Q: The target is large ribosomal subunit protein uL2 from Danio rerio: GRVIRGQRKGAGSVFKAHVKHRKGAAKLRHIDFAERHGYIKGIVKDIIHDPGRGAPLAKVMFRDPYRFKKRTELFIAAEGIHTGQFIYCGKKAQLNIGNVLPVGTMPEGTIVCCLEEKPGDRGKLARASGNYATVISHNPETKKSRVKLPSGSKKVISSANRAVVGVVAGGGRIDKPILKAGRAYHKYKAKRNCWPRVRGVAMNPVEHPFGGGNHQHIGKPSTIRRDAPAGRKVGLIAARRTGRLRGTKTVQDKEN

The starting minibinder is: SEQLERQLMALFRMLIALVRNLRRTDSPEERAQYRRWIRQVMRQIFQVIRELIRREAEEEAQQ

Structure prediction before any mutation:
Amino acid sequence: GRVIRGQRKGAGSVFKAHVKHRKGAAKLRHIDFAERHGYIKGIVKDIIHDPGRGAPLAKVMFRDPYRFKKRTELFIAAEGIHTGQFIYCGKKAQLNIGNVLPVGTMPEGTIVCCLEEKPGDRGKLARASGNYATVISHNPETKKSRVKLPSGSKKVISSANRAVVGVVAGGGRIDKPILKAGRAYHKYKAKRNCWPRVRGVAMNPVEHPFGGGNHQHIGKPSTIRRDAPAGRKVGLIAARRTGRLRGTKTVQDKEN
Amino acid sequence: SEQLERQLMALFRMLIALVRNLRRTDSPEERAQYRRWIRQVMRQIFQVIRELIRREAEEEAQQ
Repeated sequence: GRVIRGQRKGAGSVFKAHVKHRKGAAKLRHIDFAERHGYIKGIVKDIIHDPGRGAPLAKVMFRDPYRFKKRTELFIAAEGIHTGQFIYCGKKAQLNIGNVLPVGTMPEGTIVCCLEEKPGDRGKLARASGNYATVISHNPETKKSRVKLPSGSKKVISSANRAVVGVVAGGGRIDKPILKAGRAYHKYKAKRNCWPRVRGVAMNPVEHPFGGGNHQHIGKPSTIRRDAPAGRKVGLIAARRTGRLRGTKTVQDKEN
Repeated sequence: SEQLERQLMALFRMLIALVRNLRRTDSPEERAQYRRWIRQVMRQIFQVIRELIRREAEEEAQQ
């Protein structure tokens, strides 16, 4: 059979991300003395859209602590910040929406976004629109903090890891149905070549392992071994079992 | 106005956590810090509520 779409995507080419109009990498400031021992003040100059991203970005201008010049950082915007607002970054910053603080300086229960996974990595977690993490607890002896991630997973991180106070702006995006092909076209045009998606069962046998037959069905087990050759490795790769491991998920009534 | 509601819910969750922590803390210095944090969150809540009321009044005027 022919090479399937999944095999072609590894080479890039027409499957490369459409990054021409992206506004830049959204990162916290490079950590420095001002952030470790005090705070530095910035001003939100503009709130902009970044193609392919649901969350808006904030251009925040800071005065360089070592030179007579201004530096603009590109942050993922927290819900509620506005142009002209001052943003404070550092250990001694106040607990206000939009400020950037180490998680160790925050009380338990603080809602955060753009959370660092490792100290100084400039923000890796809770970056998608409407997402946030919650500070659960601190261990001052080990200088570690436990946080609840948007997935619901709990993770122990260094108390020195920084985060933005608040929720990522642009929430509610997934609650609105797209409804028509035109909107889907424009949504994915900004991201990469991945739409429309043709299901393997709707293909001919030469085009996909699930193709063919008089009816649209897989026609063979949906599970496949991990060492299957490229072009055959489709479906539930290396599945240990199928179905839900733990019945219906229980809704949590309270966290406090 | 959904954006403001999400912001307000986040602030209320933070406030509830702060009040609970204040009740569990005996140190005068720590209690004073929690009171400062509570004031900071309260100010932000009032700002969001004022803006939400303003936007609802504008929506009613357009109907």

All structures and binding outcomes here are computed predictions, and none has been measured.

The first mutant changes the binder from R to H at position 20 and Q to H at position 44. R20 grazes target E255 and N256, while Q44 hydrogen-bonds to target N96 and the backbone of L95 and I97. Does it bind more tightly?

A: No, predicted binding is far weaker, with no reliable placement on the target. Histidine may be unable to reproduce glutamine's hydrogen bonds, though either replacement could be responsible.

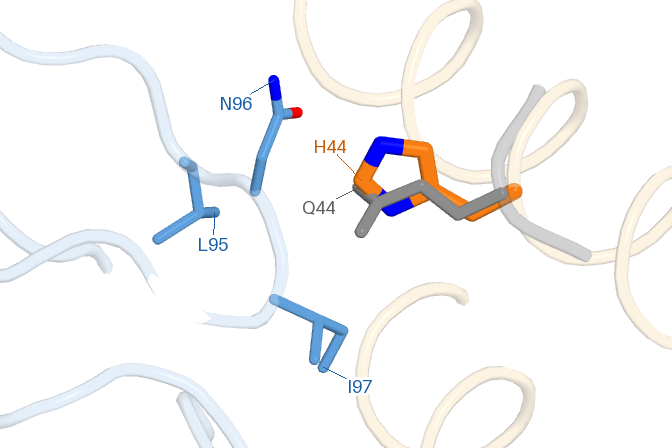
Q to H at position 44 overlaid on the starting pose near target L95, N96 and I97, with the old side chain gray, the new orange and target residues blue. Each close-up shows one of several predicted models, with close polar atoms joined by dashes; only those that persist from model to model count as bonds in the text.

Q: Next come I to M at position 16 and L to D at position 18. I16 has no lasting target contact, and L18 rests against target P107. Is affinity lost?

A: Yes, much of it is predicted to go, and the docking becomes uncertain. A charge in place of a nonpolar contact is the likelier cause, but it is not tested alone.

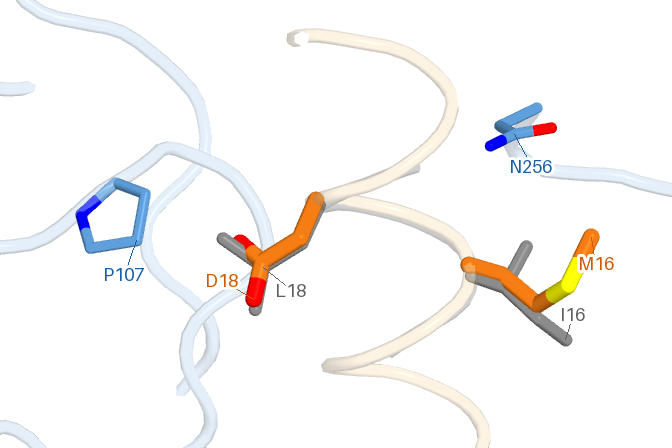
L to D at position 18 and I to M at position 16, overlaid on the starting pose near target P107 and N256.

Q: With only R to F at position 20, the residue grazing target E255 and N256, does the binder hold on more tightly?

A: Seemingly yes, by prediction, and this becomes the working design. F20 makes no persistent target contact, and binder R24 loses its salt bridge to target E108, so the contacts do not explain the gain.

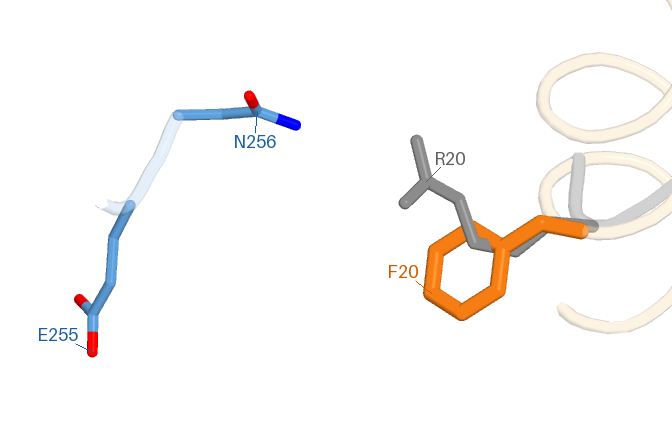
R to F at position 20, with target E255 and N256.

Q: Binder L11 lies against target I97. Should I expect L to Y at position 11 to boost binding?

A: No, expect a steep decline, with no dependable modelled complex. Tyrosine's ring and hydroxyl probably fit poorly in a nonpolar spot that suits leucine.

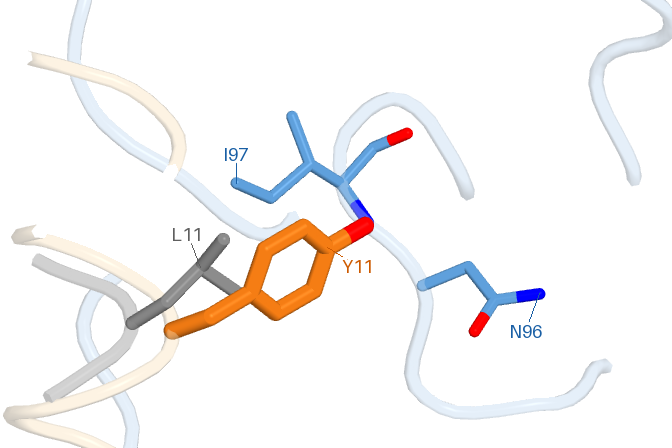
L to Y at position 11, with target N96 and I97.

Q: On the binder's second helix, Y34 just brushes target P107. Would Y to D at position 34 keep, gain or lose binding?

A: It is predicted to lose heavily and finds no clear binding position. So light a contact hardly explains this; tyrosine may help support the binder's own helices.

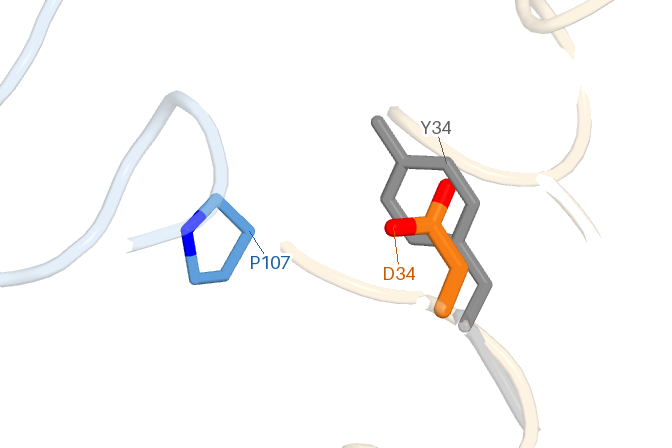
Y to D at position 34, with target P107.

Q: Consider R to K at position 13 with I to R at position 16. R13 lies against target Y132 and hydrogen-bonds to it, while I16 stays off the target. Does this bind more tightly than the working design?

A: Yes, more tightly in the prediction, and both replacements are kept. K13 retains the hydrogen bond and R16 forms no regular contact, leaving the source of the gain unclear.

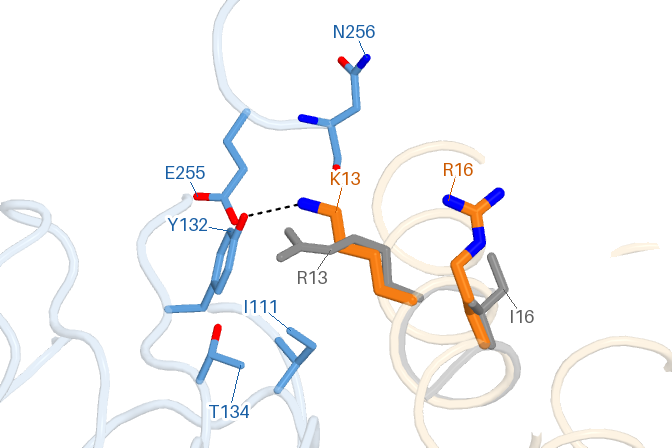
R to K at position 13 and I to R at position 16, with target residues including I111, Y132 and E255.

Q: Back at binder Y34, at the edge of target P107, does Y to L at position 34 tighten binding?

A: No, computed binding is much weaker and the placement unreliable. Since both leucine and aspartate fare badly, the position seems to need more than a nonpolar side chain, perhaps the ring itself.

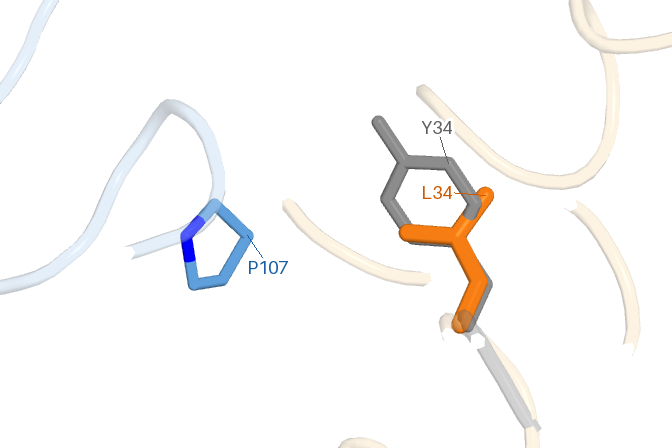
Y to L at position 34, overlaid on the working design's pose near target P107.

Q: Now take A to I at position 10 and Q to Y at position 40. A10 lightly touches target I111 and V167; Q40 meets target Q94 and hydrogen-bonds to the L95 backbone. Does affinity drop?

A: Yes, predicted affinity falls sharply, and no convincing complex forms. Crowding at either position or loss of the backbone bond could be the cause.

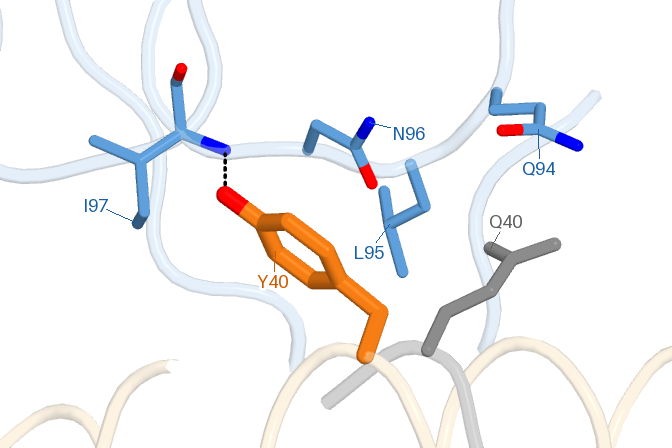
Q to Y at position 40, with target Q94, L95, N96 and I97.

Q: Binder Q47 has no sustained target contact. Does Q to E at position 47 strengthen the hold?

A: Seemingly not; the modelled grip stays similar, and the replacement is not kept. E47 also stays clear of the target, which probably explains why its charge matters little.

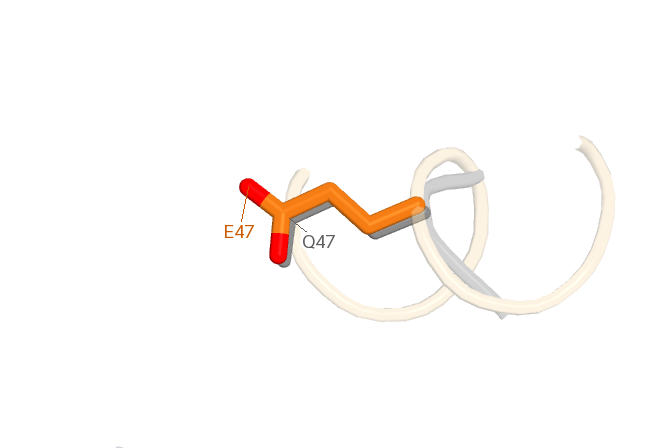
Q to E at position 47, with no target residue near enough to draw.

Q: Binder Q3 leans on target E79, and M14 nestles against target T110, I111 and V165. Would Q to E at position 3 with M to R at position 14 boost binding?

A: No, expect a large decline and an uncertain placement. E3 could repel target E79, and R14 would put a charge into a largely nonpolar patch; their effects cannot be separated.

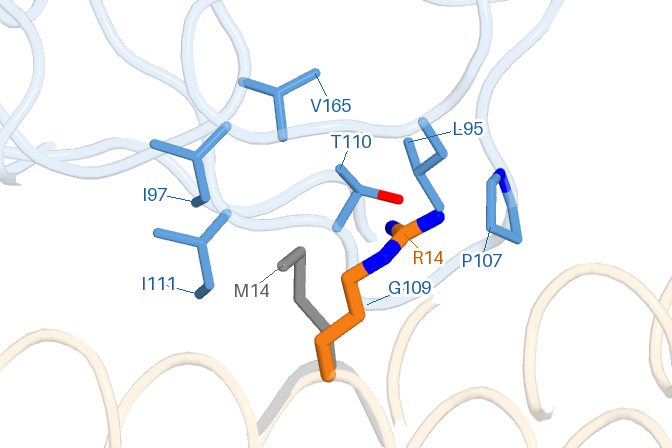
M to R at position 14, overlaid on the working design's pose near target residues including T110, I111 and V165.

Q: Binder M9 makes no steady contact, and R43 skims target Q94 and N96. What happens to binding with M to R at position 9 and R to N at position 43?

A: It is predicted to weaken. R9 only grazes target N256, while N43 loses touch with the target. Asparagine may be too short, though either replacement could contribute.

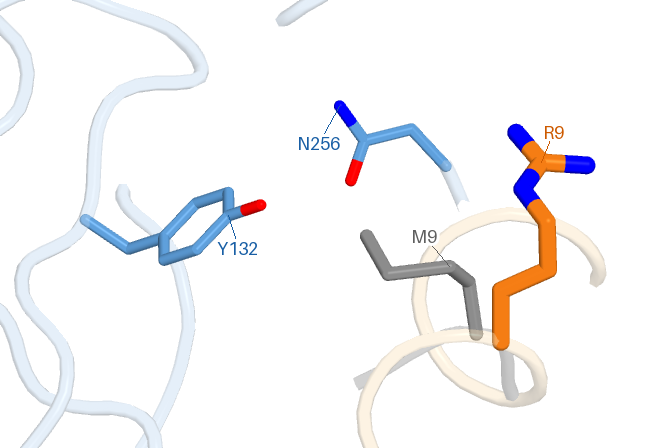
M to R at position 9, with target Y132 and N256.

Q: Binder R6 forms a salt bridge with target E79 and lies against target G171, hydrogen-bonding to its backbone. Does R to K at position 6 bind more tightly?

A: No, far less tightly by prediction, without a trustworthy docking. Lysine keeps the charge, so arginine's reach or its broad hydrogen-bonding tip probably matters.

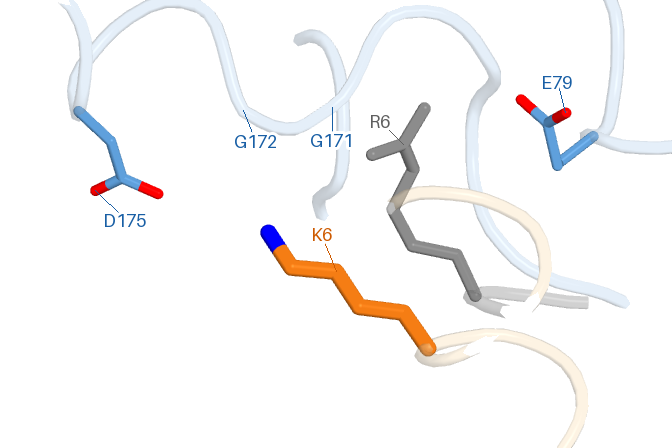
R to K at position 6, with target E79, G171, G172 and D175.

Q: Binder Q7 only brushes target E79 and G80. Does Q to M at position 7 bind more tightly?

A: Yes, predicted binding is tighter, and M7 joins the working design. It settles against both residues and reaches target I97, plausibly extending the nonpolar contact beside binder L11.

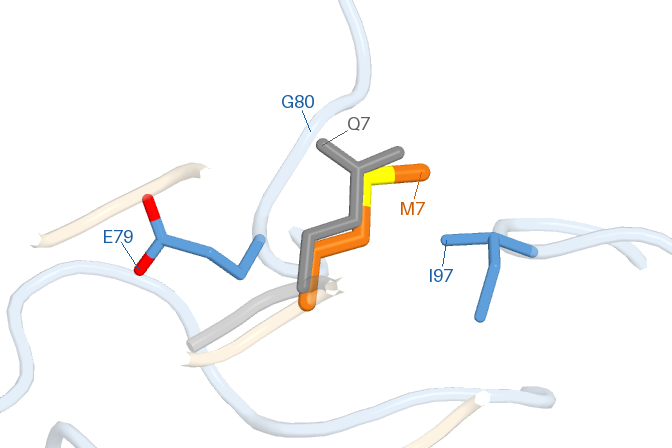
Q to M at position 7, with target E79, G80 and I97.

Q: Binder K13 hydrogen-bonds to target Y132, and A17 sits against target G109. Do K to F at position 13 and A to S at position 17 cost affinity?

A: No, computed affinity is about preserved, and the working design stays unchanged. F13 rests on target G109 and I111, while S17 hydrogen-bonds to the target's E108 backbone. The new contacts may offset those lost.

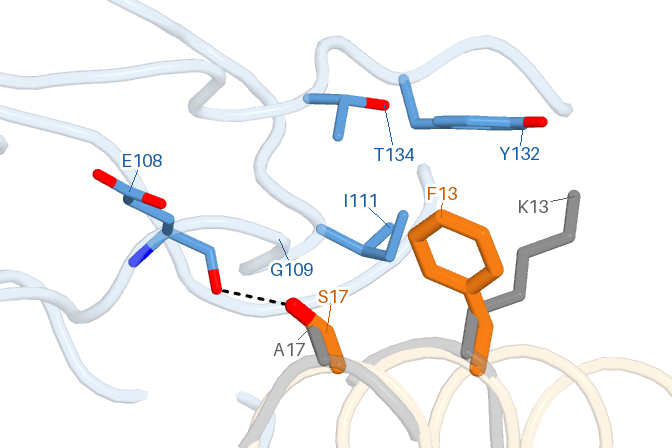
K to F at position 13 and A to S at position 17, with target residues including E108, G109, I111 and Y132.

Q: Binder M14 contacts target T110, I111 and V165, and Q44 bonds to target L95, N96 and I97. Does M to F at position 14 with Q to F at position 44 improve the grip?

A: Seemingly not; the predicted grip loosens greatly, with no well-defined placement. F44 cannot make glutamine's side-chain hydrogen bonds, and F14 may be too rigid, but neither is tested alone.

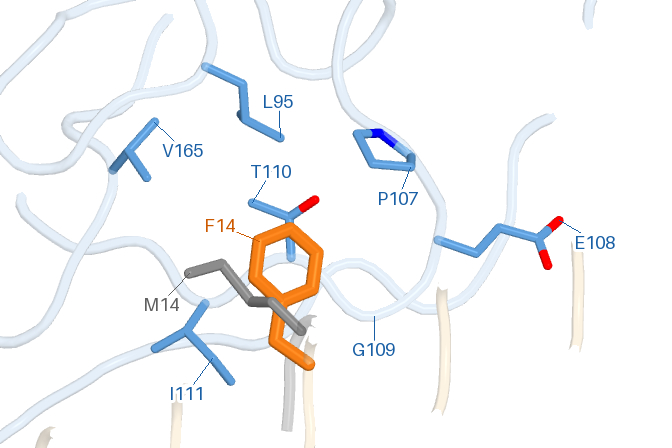
M to F at position 14, with target residues including L95, T110, I111 and V165.

Q: Binder Q3 touches target E79, and A10 touches target I111. Should I expect a boost from Q to S at position 3 with A to V at position 10?

A: Yes, a boost is predicted, and both carry forward. S3 hydrogen-bonds to target E79, and V10 meets target I111 and V167. Binder M14 gains contact with target L95 and binder N21 bonds to the target's E108 backbone, while binder R6 leaves target G171. The pair may seat the helix better, though neither earns the credit alone.

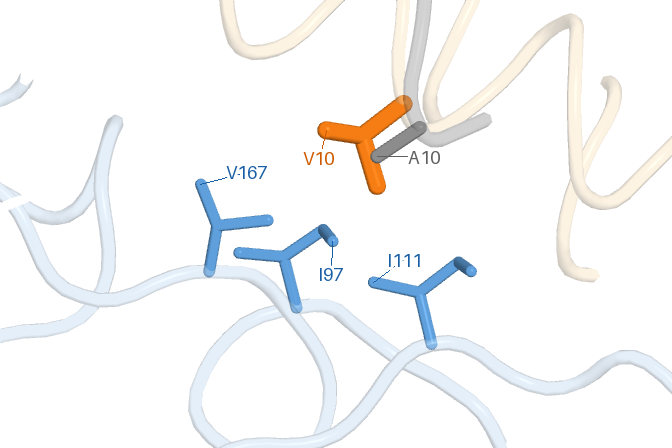
A to V at position 10, with target I97, I111 and V167.

Q: Would Q to N at position 44, the residue hydrogen-bonded to target L95, N96 and I97, keep, gain or lose binding?

A: It is predicted to lose a great deal. N44 merely grazes those residues, and binder K13, M14 and A17 lose contact with target Y132, V165 and G109, respectively. The same amide on a shorter arm apparently cannot anchor the binder, which fits the declines in the mutants carrying H44 or F44.

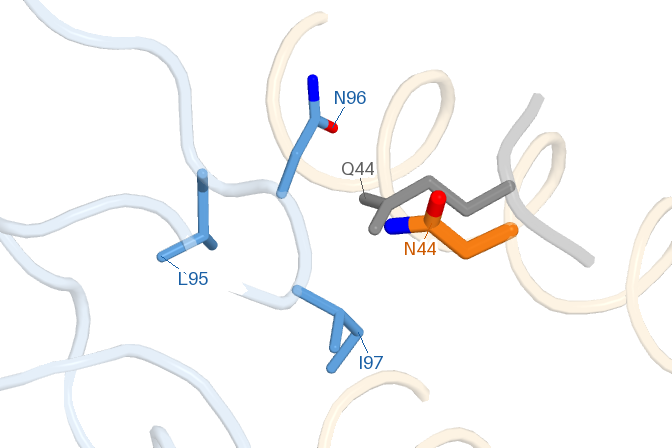
Q to N at position 44, with target L95, N96 and I97.

Q: Binder F20 has no lasting target contact. Does F to Y at position 20 bind more tightly?

A: No, about as tightly by prediction, so F20 stays. Y20 also remains off the target, probably leaving its hydroxyl little to do, although binder R43 loses a hydrogen bond to target Q94.

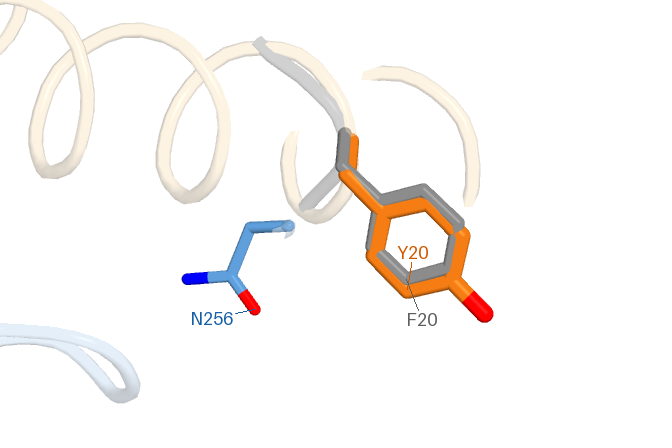
F to Y at position 20, with target N256.

Q: Which design is best overall?

A: The one carrying S3, M7, V10, K13, R16 and F20, predicted to bind far better than the start: SESLERMLMVLFKMLRALVFNLRRTDSPEERAQYRRWIRQVMRQIFQVIRELIRREAEEEAQQ

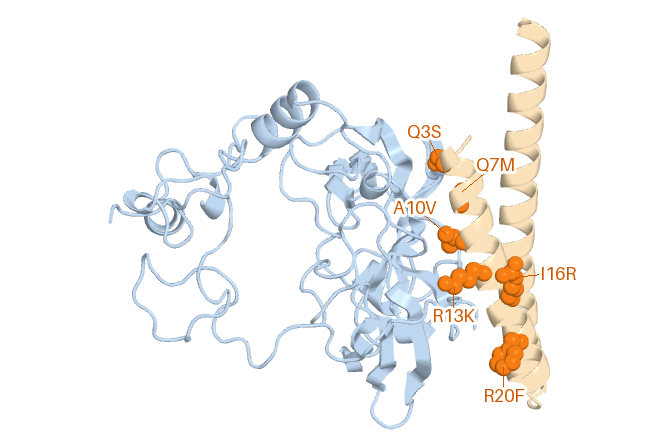
The final complex, with the target pale blue, the binder pale orange and side chains that differ from the start as orange spheres.

Q: What does this target want from a binder?

A: The predictions favor a nonpolar face of moderate-sized side chains. Binder M7 and L11 cover target I97, V10 and M14 meet the patch around target I111, and L18 and W37 rest against target P107.

Around that face they favor precise polar contacts: glutamine at binder position 44 for target L95 to I97, and arginine at position 6 for target E79. Binder S3, N21 and Q40 add hydrogen bonds, though their individual worth is untested. Tyrosine is preferred at position 34, while positions 13 and 17, changed together, tolerate alternatives, as does 47. Position 20 suits either aromatic residue tried, despite making no steady contact.

The predictions argue against tyrosine at position 11 and against shortening Q44 or R6, even with similar chemistry. Charges in the nonpolar face also look unfavorable, though that evidence comes only from paired replacements.